A nanobody against an anti-sigma factor antagonist

The target was an anti-sigma factor antagonist from Actinomycetota, possibly a single domain of the full protein.

Target sequence: MTGPTNDDSVTVDLDGDVIVVHGDIDMAGGPVLEAAMLQQEEQDPDGDRPLVIDLGDVSFIDSSGLRSLLGAGRRARARGSEVVLRRVGSEVARLLDITGTTSQFVIESHRG

Its site was a mostly helical patch, and the binder was a nanobody of 112 residues, numbered here sequentially along the chain.

Starting nanobody: EVQLVESGGGLVQAGGSLRLSCVASGITISDDVLAWYRQPPGNERDWVATIYETPTNYADSVKGRFTVSRDNAKNTLYLQMNSLEPEDTATYYCWDFFNKIWGQGTLVTVSS

The two are predicted to dock like this:
Amino acid sequence: MTGPTNDDSVTVDLDGDVIVVHGDIDMAGGPVLEAAMLQQEEQDPDGDRPLVIDLGDVSFIDSSGLRSLLGAGRRARARGSEVVLRRVGSEVARLLDITGTTSQFVIESHRG
Amino acid sequence: EVQLVESGGGLVQAGGSLRLSCVASGITISDDVLAWYRQPPGNERDWVATIYETPTNYADSVKGRFTVSRDNAKNTLYLQMNSLEPEDTATYYCWDFFNKIWGQGTLVTVSS
Repeated sequence: MTGPTNDDSVTVDLDGDVIVVHGDIDMAGGPVLEAAMLQQEEQDPDGDRPLVIDLGDVSFIDSSGLRSLLGAGRRARARGSEVVLRRVGSEVARLLDITGTTSQFVIESHRG
Repeated sequence: EVQLVESGGGLVQAGGSLRLSCVASGITISDDVLAWYRQPPGNERDWVATIYETPTNYADSVKGRFTVSRDNAKNTLYLQMNSLEPEDTATYYCWDFFNKIWGQGTLVTVSS
């Protein structure tokens, strides 16, 4: 049963080691992103590199999506690593700001 | 059942201090994004502060005067309010971002 989402809700691609997310990170999309993050984390158990997530095509994120990202941040710090967020749009940036969680991530600058 | 119960509100003179408590049940606060909000008489609820691990984030109007902390063993969130001003008069609520639960609120009245 996938009633609240359709095929266009969220997709996750890999560009090398970078997780590229398209669509909504919500109740339906959060688990998709979570699975992708866990898979990448298993391939770098010693935290030799940051977990990089590209959010340039993310339309929306809610509290459940934030929970997934925060979980990844916690796991990365436990490995001595970090989560890097690329191309953070205004919707995601605002959620991080109002929840006070921006410092849990490394935010890459946009390129003009 | 998930519940947040605020206490510690009351009448205090300007320049005084007050400590609010928010006791949580049905959740573990160390894994959550929690916040304090306040609702001045006749106004909407305003964000005050958020805690998720360290560091804590604060609204500009309360920086340097208010401190959020927690006691994970008691599953309790605190708001220490110093240098209170009449403008701080409001009902204070704790909020759980992940479970979308408000407490009942505790009234703080700051007299001039």

On the target, one stretch of the site ran from S63 to R77 and offered two leucines and three arginines. The other ran from L95 to Q104 and mixed hydrophobic and small polar residues around a loop glycine, G100. Every structure and binding effect here was computed, not measured, and reflects how a structure prediction model judged the interface. All mutations were in the nanobody, and each mutant was made from the running best and compared with it.

The first mutant, T54Y in CDR2, left the modelled interaction about the same. The starting nanobody could not be placed on the target with confidence, and exchanging a small threonine for an aromatic ring did not alter that.

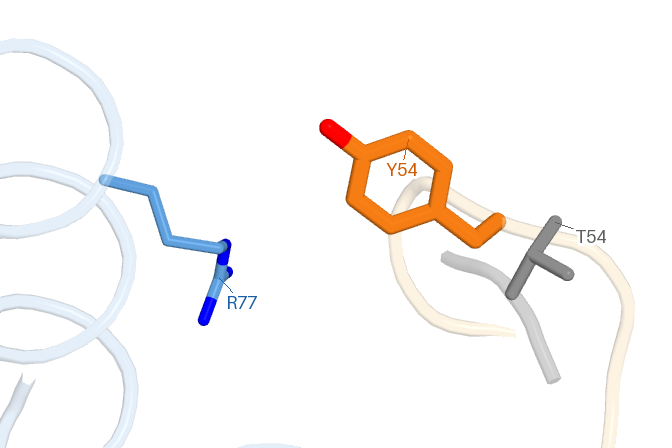
T54Y near target R77, with the old side chain in gray, the new one in orange and the target's residues in blue. The close-ups each come from a single predicted structure, whose polar contacts are dashed; a bond that most other predictions lack is treated as absent in the text.

D31N in CDR1, paired with Y52F in CDR2, was disfavored by the calculation. The pair removed a negative charge and a hydroxyl, but with no reliable binding position there were no contacts to explain the decline.

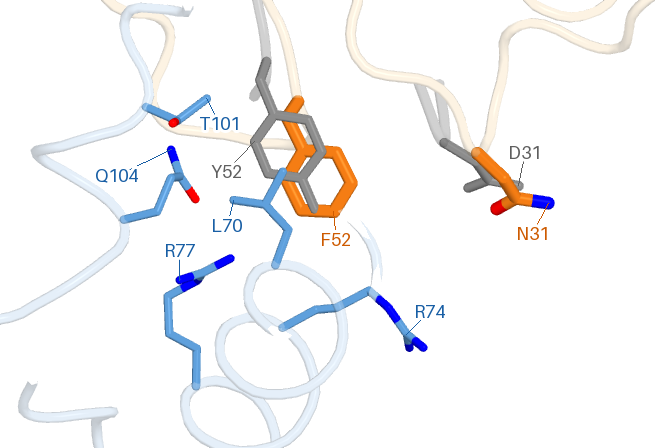
D31N and Y52F with target L70, R74, R77, T101 and Q104.

With D31G and E53L, the modelled interaction got weaker. Losing two acids could plausibly hurt near an arginine-bearing surface, although the placement was still too uncertain to tell.

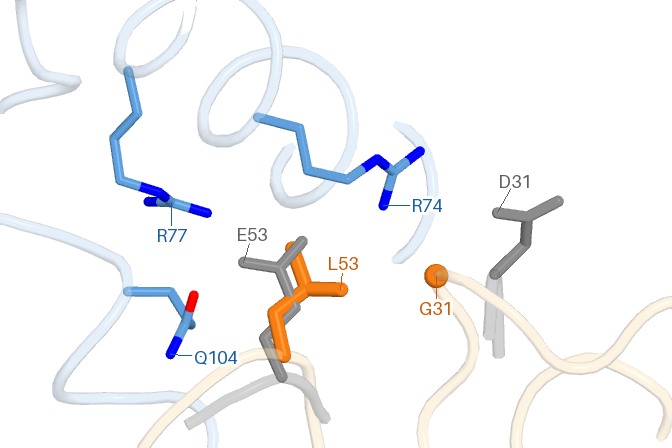
D31G and E53L with target R74, R77 and Q104.

D31N together with P55I was inferior by the score. An acid in CDR1 became neutral and a rigid proline in CDR2 became a branched hydrocarbon, but no dependable complex emerged, and their effects could not be separated.

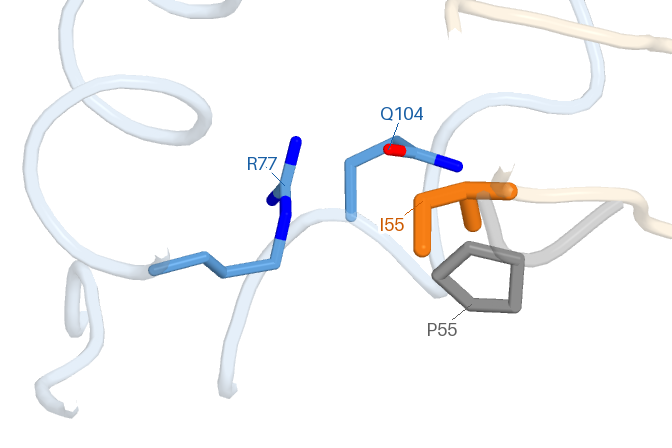
P55I near target R77 and Q104, with the old binder laid onto the new pose.

V33T, in CDR1, was disfavored by the calculation. It replaced a methyl group with a hydroxyl at almost constant size. The binding position remained unresolved, and the starting design remained the running best.

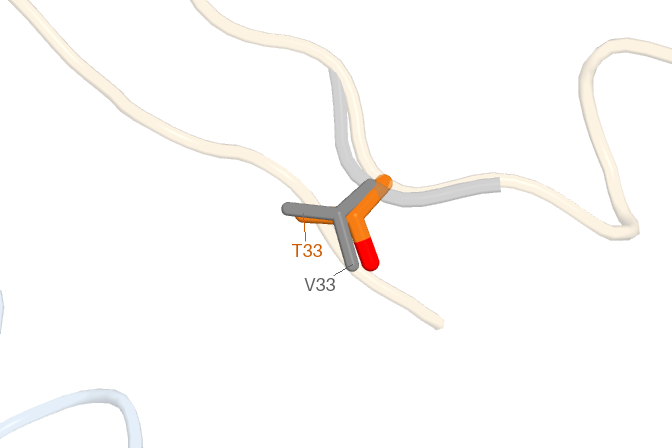
V33T, with the old binder laid onto the new pose.

Combining A35V in CDR1 with E53D in CDR2 made the modelled interaction far stronger. The nanobody now took up a well-defined position, with its D53 forming salt bridges to target R74 and R77 and its V35 just grazing target T99. Aspartate has the charge of glutamate on a shorter, less flexible arm, which may have suited the arginine pair, while valine may have firmed up the binder's surface. Neither could take sole credit, and both were carried forward in the new running best.

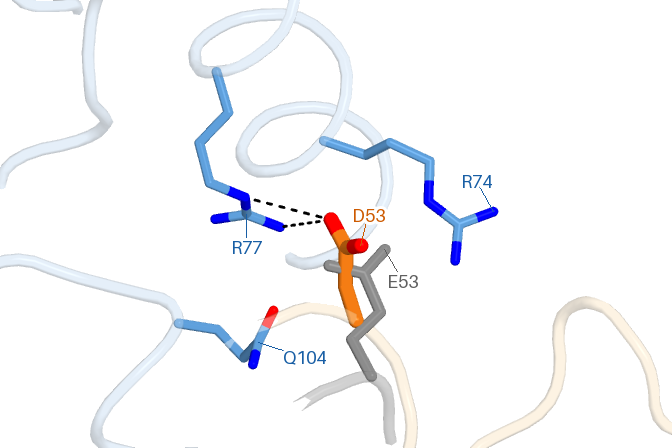
E53D with target R74, R77 and Q104.

Y52F on its own was far inferior by the score. The binder's Y52 had lain against target L70, R74 and Q104 and hydrogen-bonded to the backbone of L70. Phenylalanine lacks the hydroxyl for that bond, and the complex became uncertain again, suggesting that this version of the nanobody leaned on it.

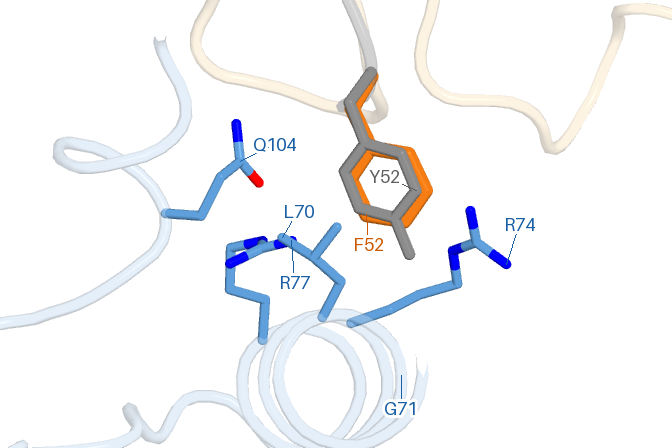
Y52F with target L70, G71, R74, R77 and Q104.

The calculation favored T54D in CDR2 together with K100N in CDR3. Binder position 54 went from brushing target R77 and Q104 to brushing only Q104, and binder position 100 gave up a faint contact with target S63. Meanwhile the binder's F98 gained packing against target L70. Both mutations made the nanobody more negative, which might suit the site's arginines, though neither formed a salt bridge. This mutant became the running best.

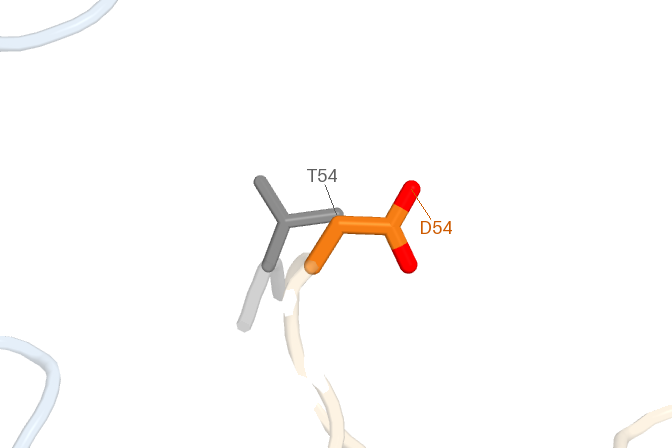
T54D, with no target residue close enough to be drawn.

D53Q with N57Y, both in CDR2, made the modelled interaction much weaker. Glutamine still rested on target R74, but the salt bridges to R74 and R77 were gone. The binder's N57 had hydrogen-bonded to the backbone of target G100, whereas the larger tyrosine packed on S103 and Q104 and bonded to Q104. Binder V33 and Y52 also lost packing. The new contacts apparently could not pay for the old ones.

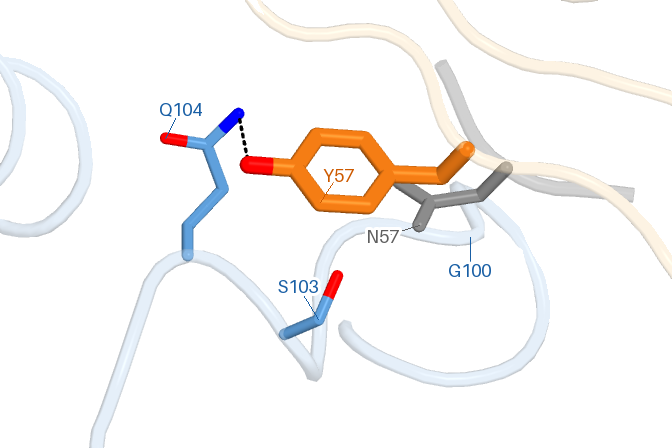
N57Y with target G100, S103 and Q104.

V35A with Y52F was strongly disfavored by the calculation. The binder's V35 had lightly touched target I98 and T99, and alanine made no lasting contact. The ring at position 52 still lay against target L70, R74 and Q104, and binder D53 and N57 even gained contacts. The visible changes seemed too modest to explain so large a drop.

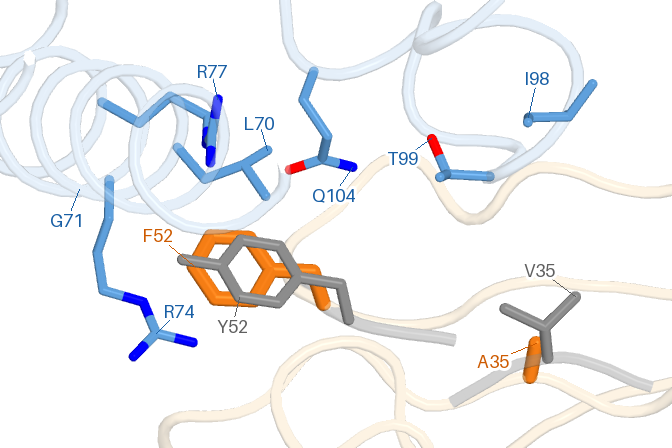
V35A and Y52F with target residues including L70, R74, I98, T99 and Q104.

F98L, in CDR3, was far inferior by the score. The phenylalanine had packed against target R67 and L70, while leucine only skimmed S63, and binder Y52 lost its packing on target R74. A broad, flat ring can cover both a leucine and the hydrocarbon stem of an arginine, and the smaller side chain probably lacked that reach.

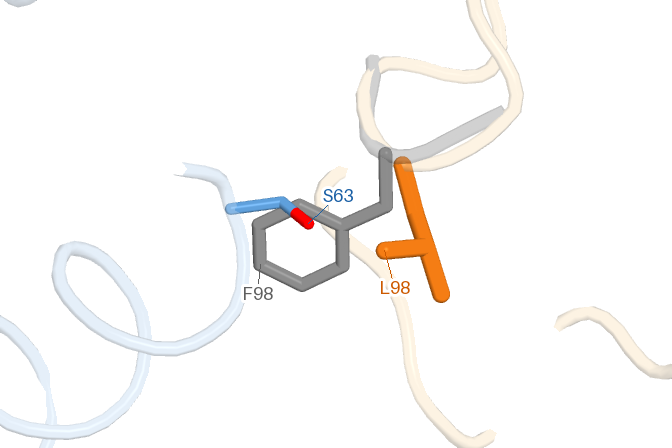
F98L near target S63, with the old binder laid onto the new pose.

When D31S was paired with W95F in CDR3, the modelled interaction weakened sharply. The binder's D31 had made a salt bridge with target R74, and its W95 had packed on target I98 and T99. Neither smaller replacement held a stable contact, and binder V33 came away from target T101. Either loss, or both, could have been responsible.

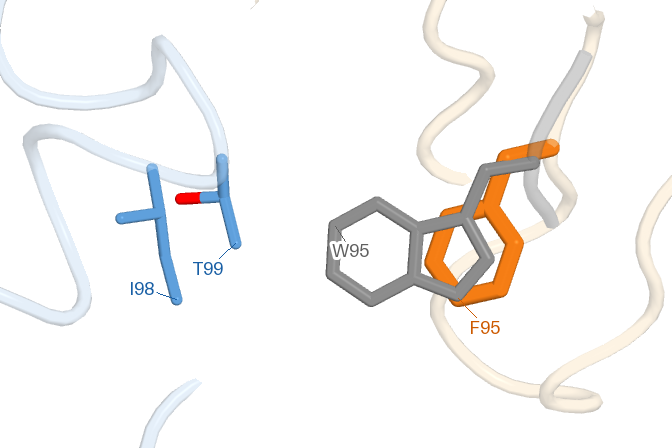
W95F with target I98 and T99.

T50Y with D53M, in CDR2, was heavily disfavored by the calculation, and the nanobody could no longer be placed reliably. Its T50 had fitted against target T99 and G100 and hydrogen-bonded to the backbone of T99. Tyrosine may have been too bulky for so close an approach, and methionine had no charge to offer target R74 and R77.

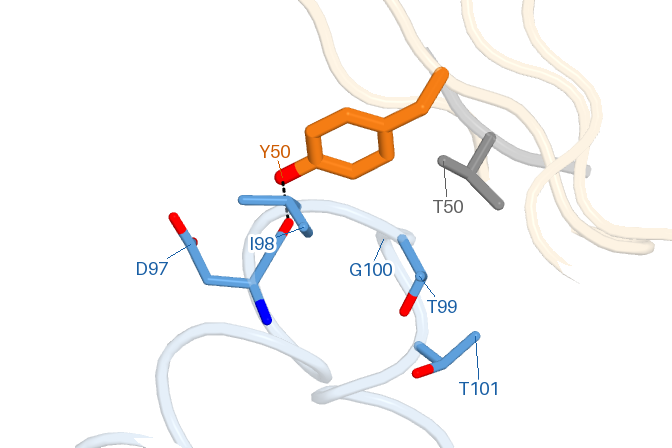
T50Y with target D97, I98, T99, G100 and T101.

D31N alone was about even by the score, so the running best stood. The salt bridge to target R74 dwindled to a light touch, while binder D53 gained packing on that arginine. The charge at position 31 thus looked dispensable here. That cast suspicion on W95F in the earlier pair, although serine might have behaved differently from asparagine.

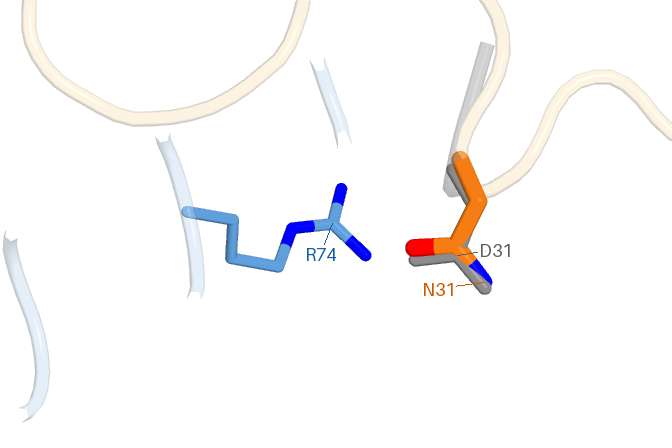
D31N with target R74.

Y52F, tried singly on this newer background, left the modelled interaction essentially unchanged and was not kept. The ring held on to target L70 and R74 but lost Q104, and binder D53 gained packing on R74. In this running best the tyrosine had no hydrogen bond to L70 to lose, which may explain why its hydroxyl now mattered so little. The result also pointed to V35A, alone or in combination, as the trouble in the V35A and Y52F mutant.

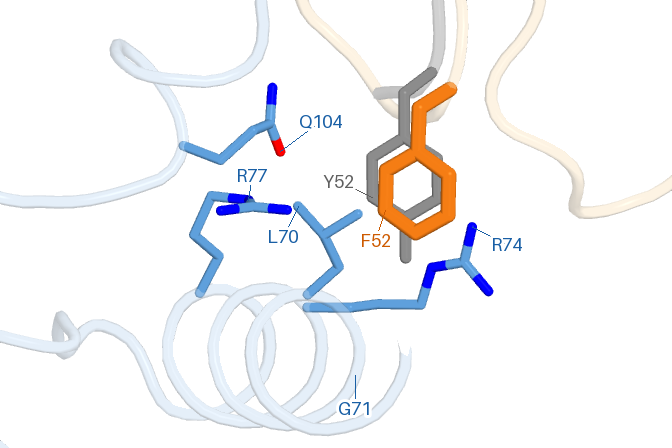
Y52F with target L70, G71, R74, R77 and Q104.

Y52H with D53Q was much inferior by the score. The smaller, more polar histidine kept only target L70 of the tyrosine's three partners, and glutamine offered a hydrogen bond to R74 in place of the salt bridges. Binder D31, V33 and F98 lost contacts too. Every mutant that neutralized D53 had fared badly, which suggested that its charge mattered, though each carried a second mutation.

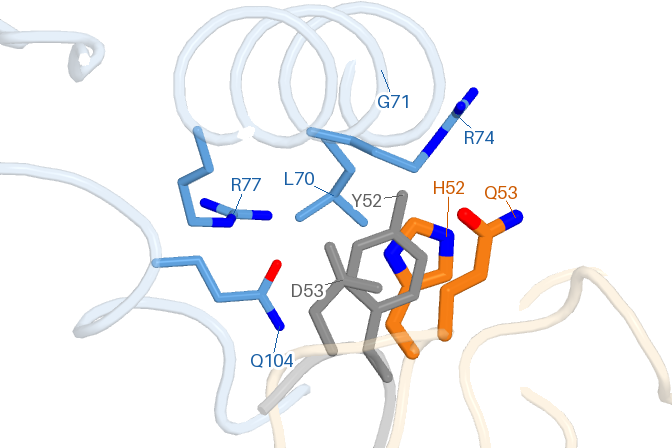
Y52H and D53Q with target L70, G71, R74, R77 and Q104.

D31L with T50N made the modelled interaction far weaker, and the binding position became uncertain. Leucine could not form the salt bridge to target R74, and asparagine, though polar, differs in shape from the threonine that had nestled against target T99 and G100. Since D31N had been tolerated, T50N was a reasonable suspect, but a hydrophobic residue at position 31 might also have hurt.

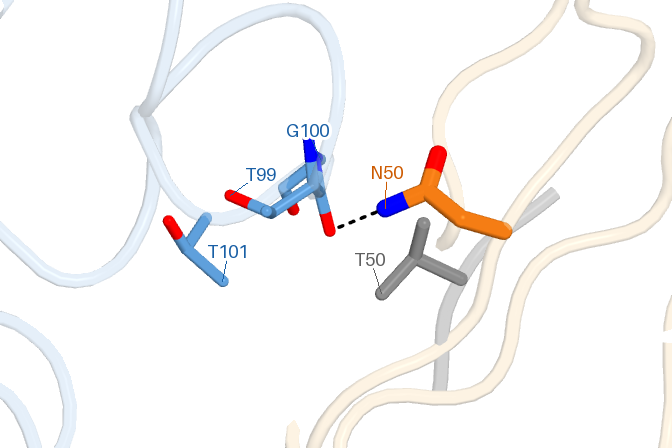
T50N with target T99, G100 and T101.

P55I by itself was favored by the calculation. Proline had scarcely reached target Q104, whereas isoleucine packed on both R77 and Q104, probably using the nonpolar parts of those long side chains. The backbone of binder Y52 also gained a hydrogen bond to Q104, and D53 gained packing on R74. A mutation that had failed alongside D31N on the starting design thus helped in an established interface, and it joined the running best.

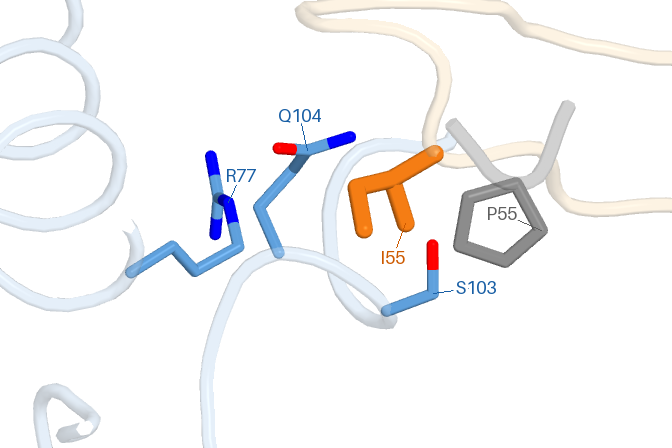
P55I with target R77, S103 and Q104.

V35P with I55R produced no clear change in the modelled interaction. Proline packed on target T99, which valine had only grazed. The new arginine made a salt bridge with target E82 and a hydrogen bond to the backbone of S103, but it lay against R77, positive charge beside positive charge. Elsewhere, binder S30 and F98 gained contacts with target R74 and S63, while W95 lost T99 and F98 lost L70. Gains and losses seemed to cancel, and the running best stayed.

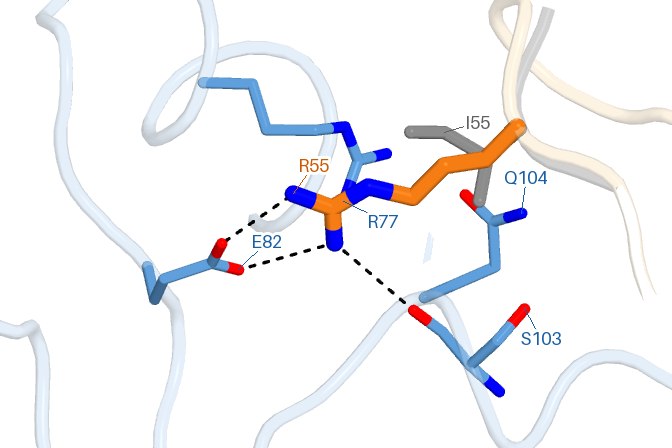
I55R with target R77, E82, S103 and Q104.

The best design overall carried A35V, E53D, T54D, K100N and P55I. It was far superior to the start by the score, with a confidently predicted interface.

Final nanobody: EVQLVESGGGLVQAGGSLRLSCVASGITISDDVLVWYRQPPGNERDWVATIYDDITNYADSVKGRFTVSRDNAKNTLYLQMNSLEPEDTATYYCWDFFNNIWGQGTLVTVSS

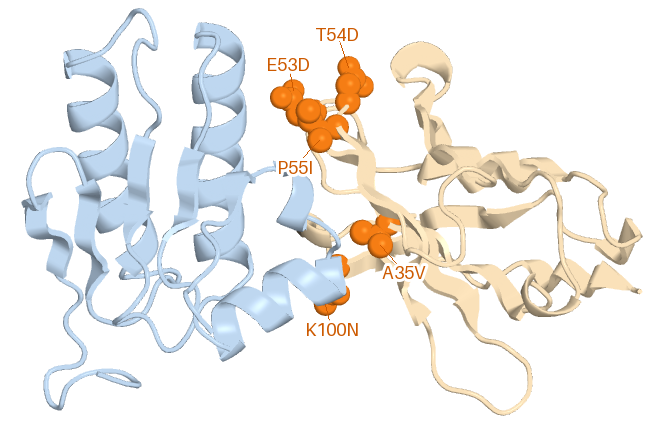
The whole final complex, with the target in pale blue, the binder in pale orange and the side chains that differ from the start as orange spheres.

What did this target want from a binder? At target R74 and R77, the predictions favored a short acid at binder position 53, flanked by an aromatic ring at 52 and isoleucine at 55. The acid at 31 and the hydroxyl at 52 were each expendable once T54D and K100N were in place. Target R67 and L70 were better served by phenylalanine than leucine at binder position 98.

Around target I98 to G100, the favored designs had binder T50 and N57 bonding to the backbone, W95 providing a large packing surface and V35 close by, although that evidence came from paired mutations. Binder Y37 and W47 in the framework also met this stretch, and F97 covered target S63, L66, L95 and T99, but none of the three was varied.

The calculations argued most directly against shrinking the binder's F98. Less directly, they warned against neutralizing D53, replacing T50, enlarging N57, putting histidine at 52, or trimming W95 or V35.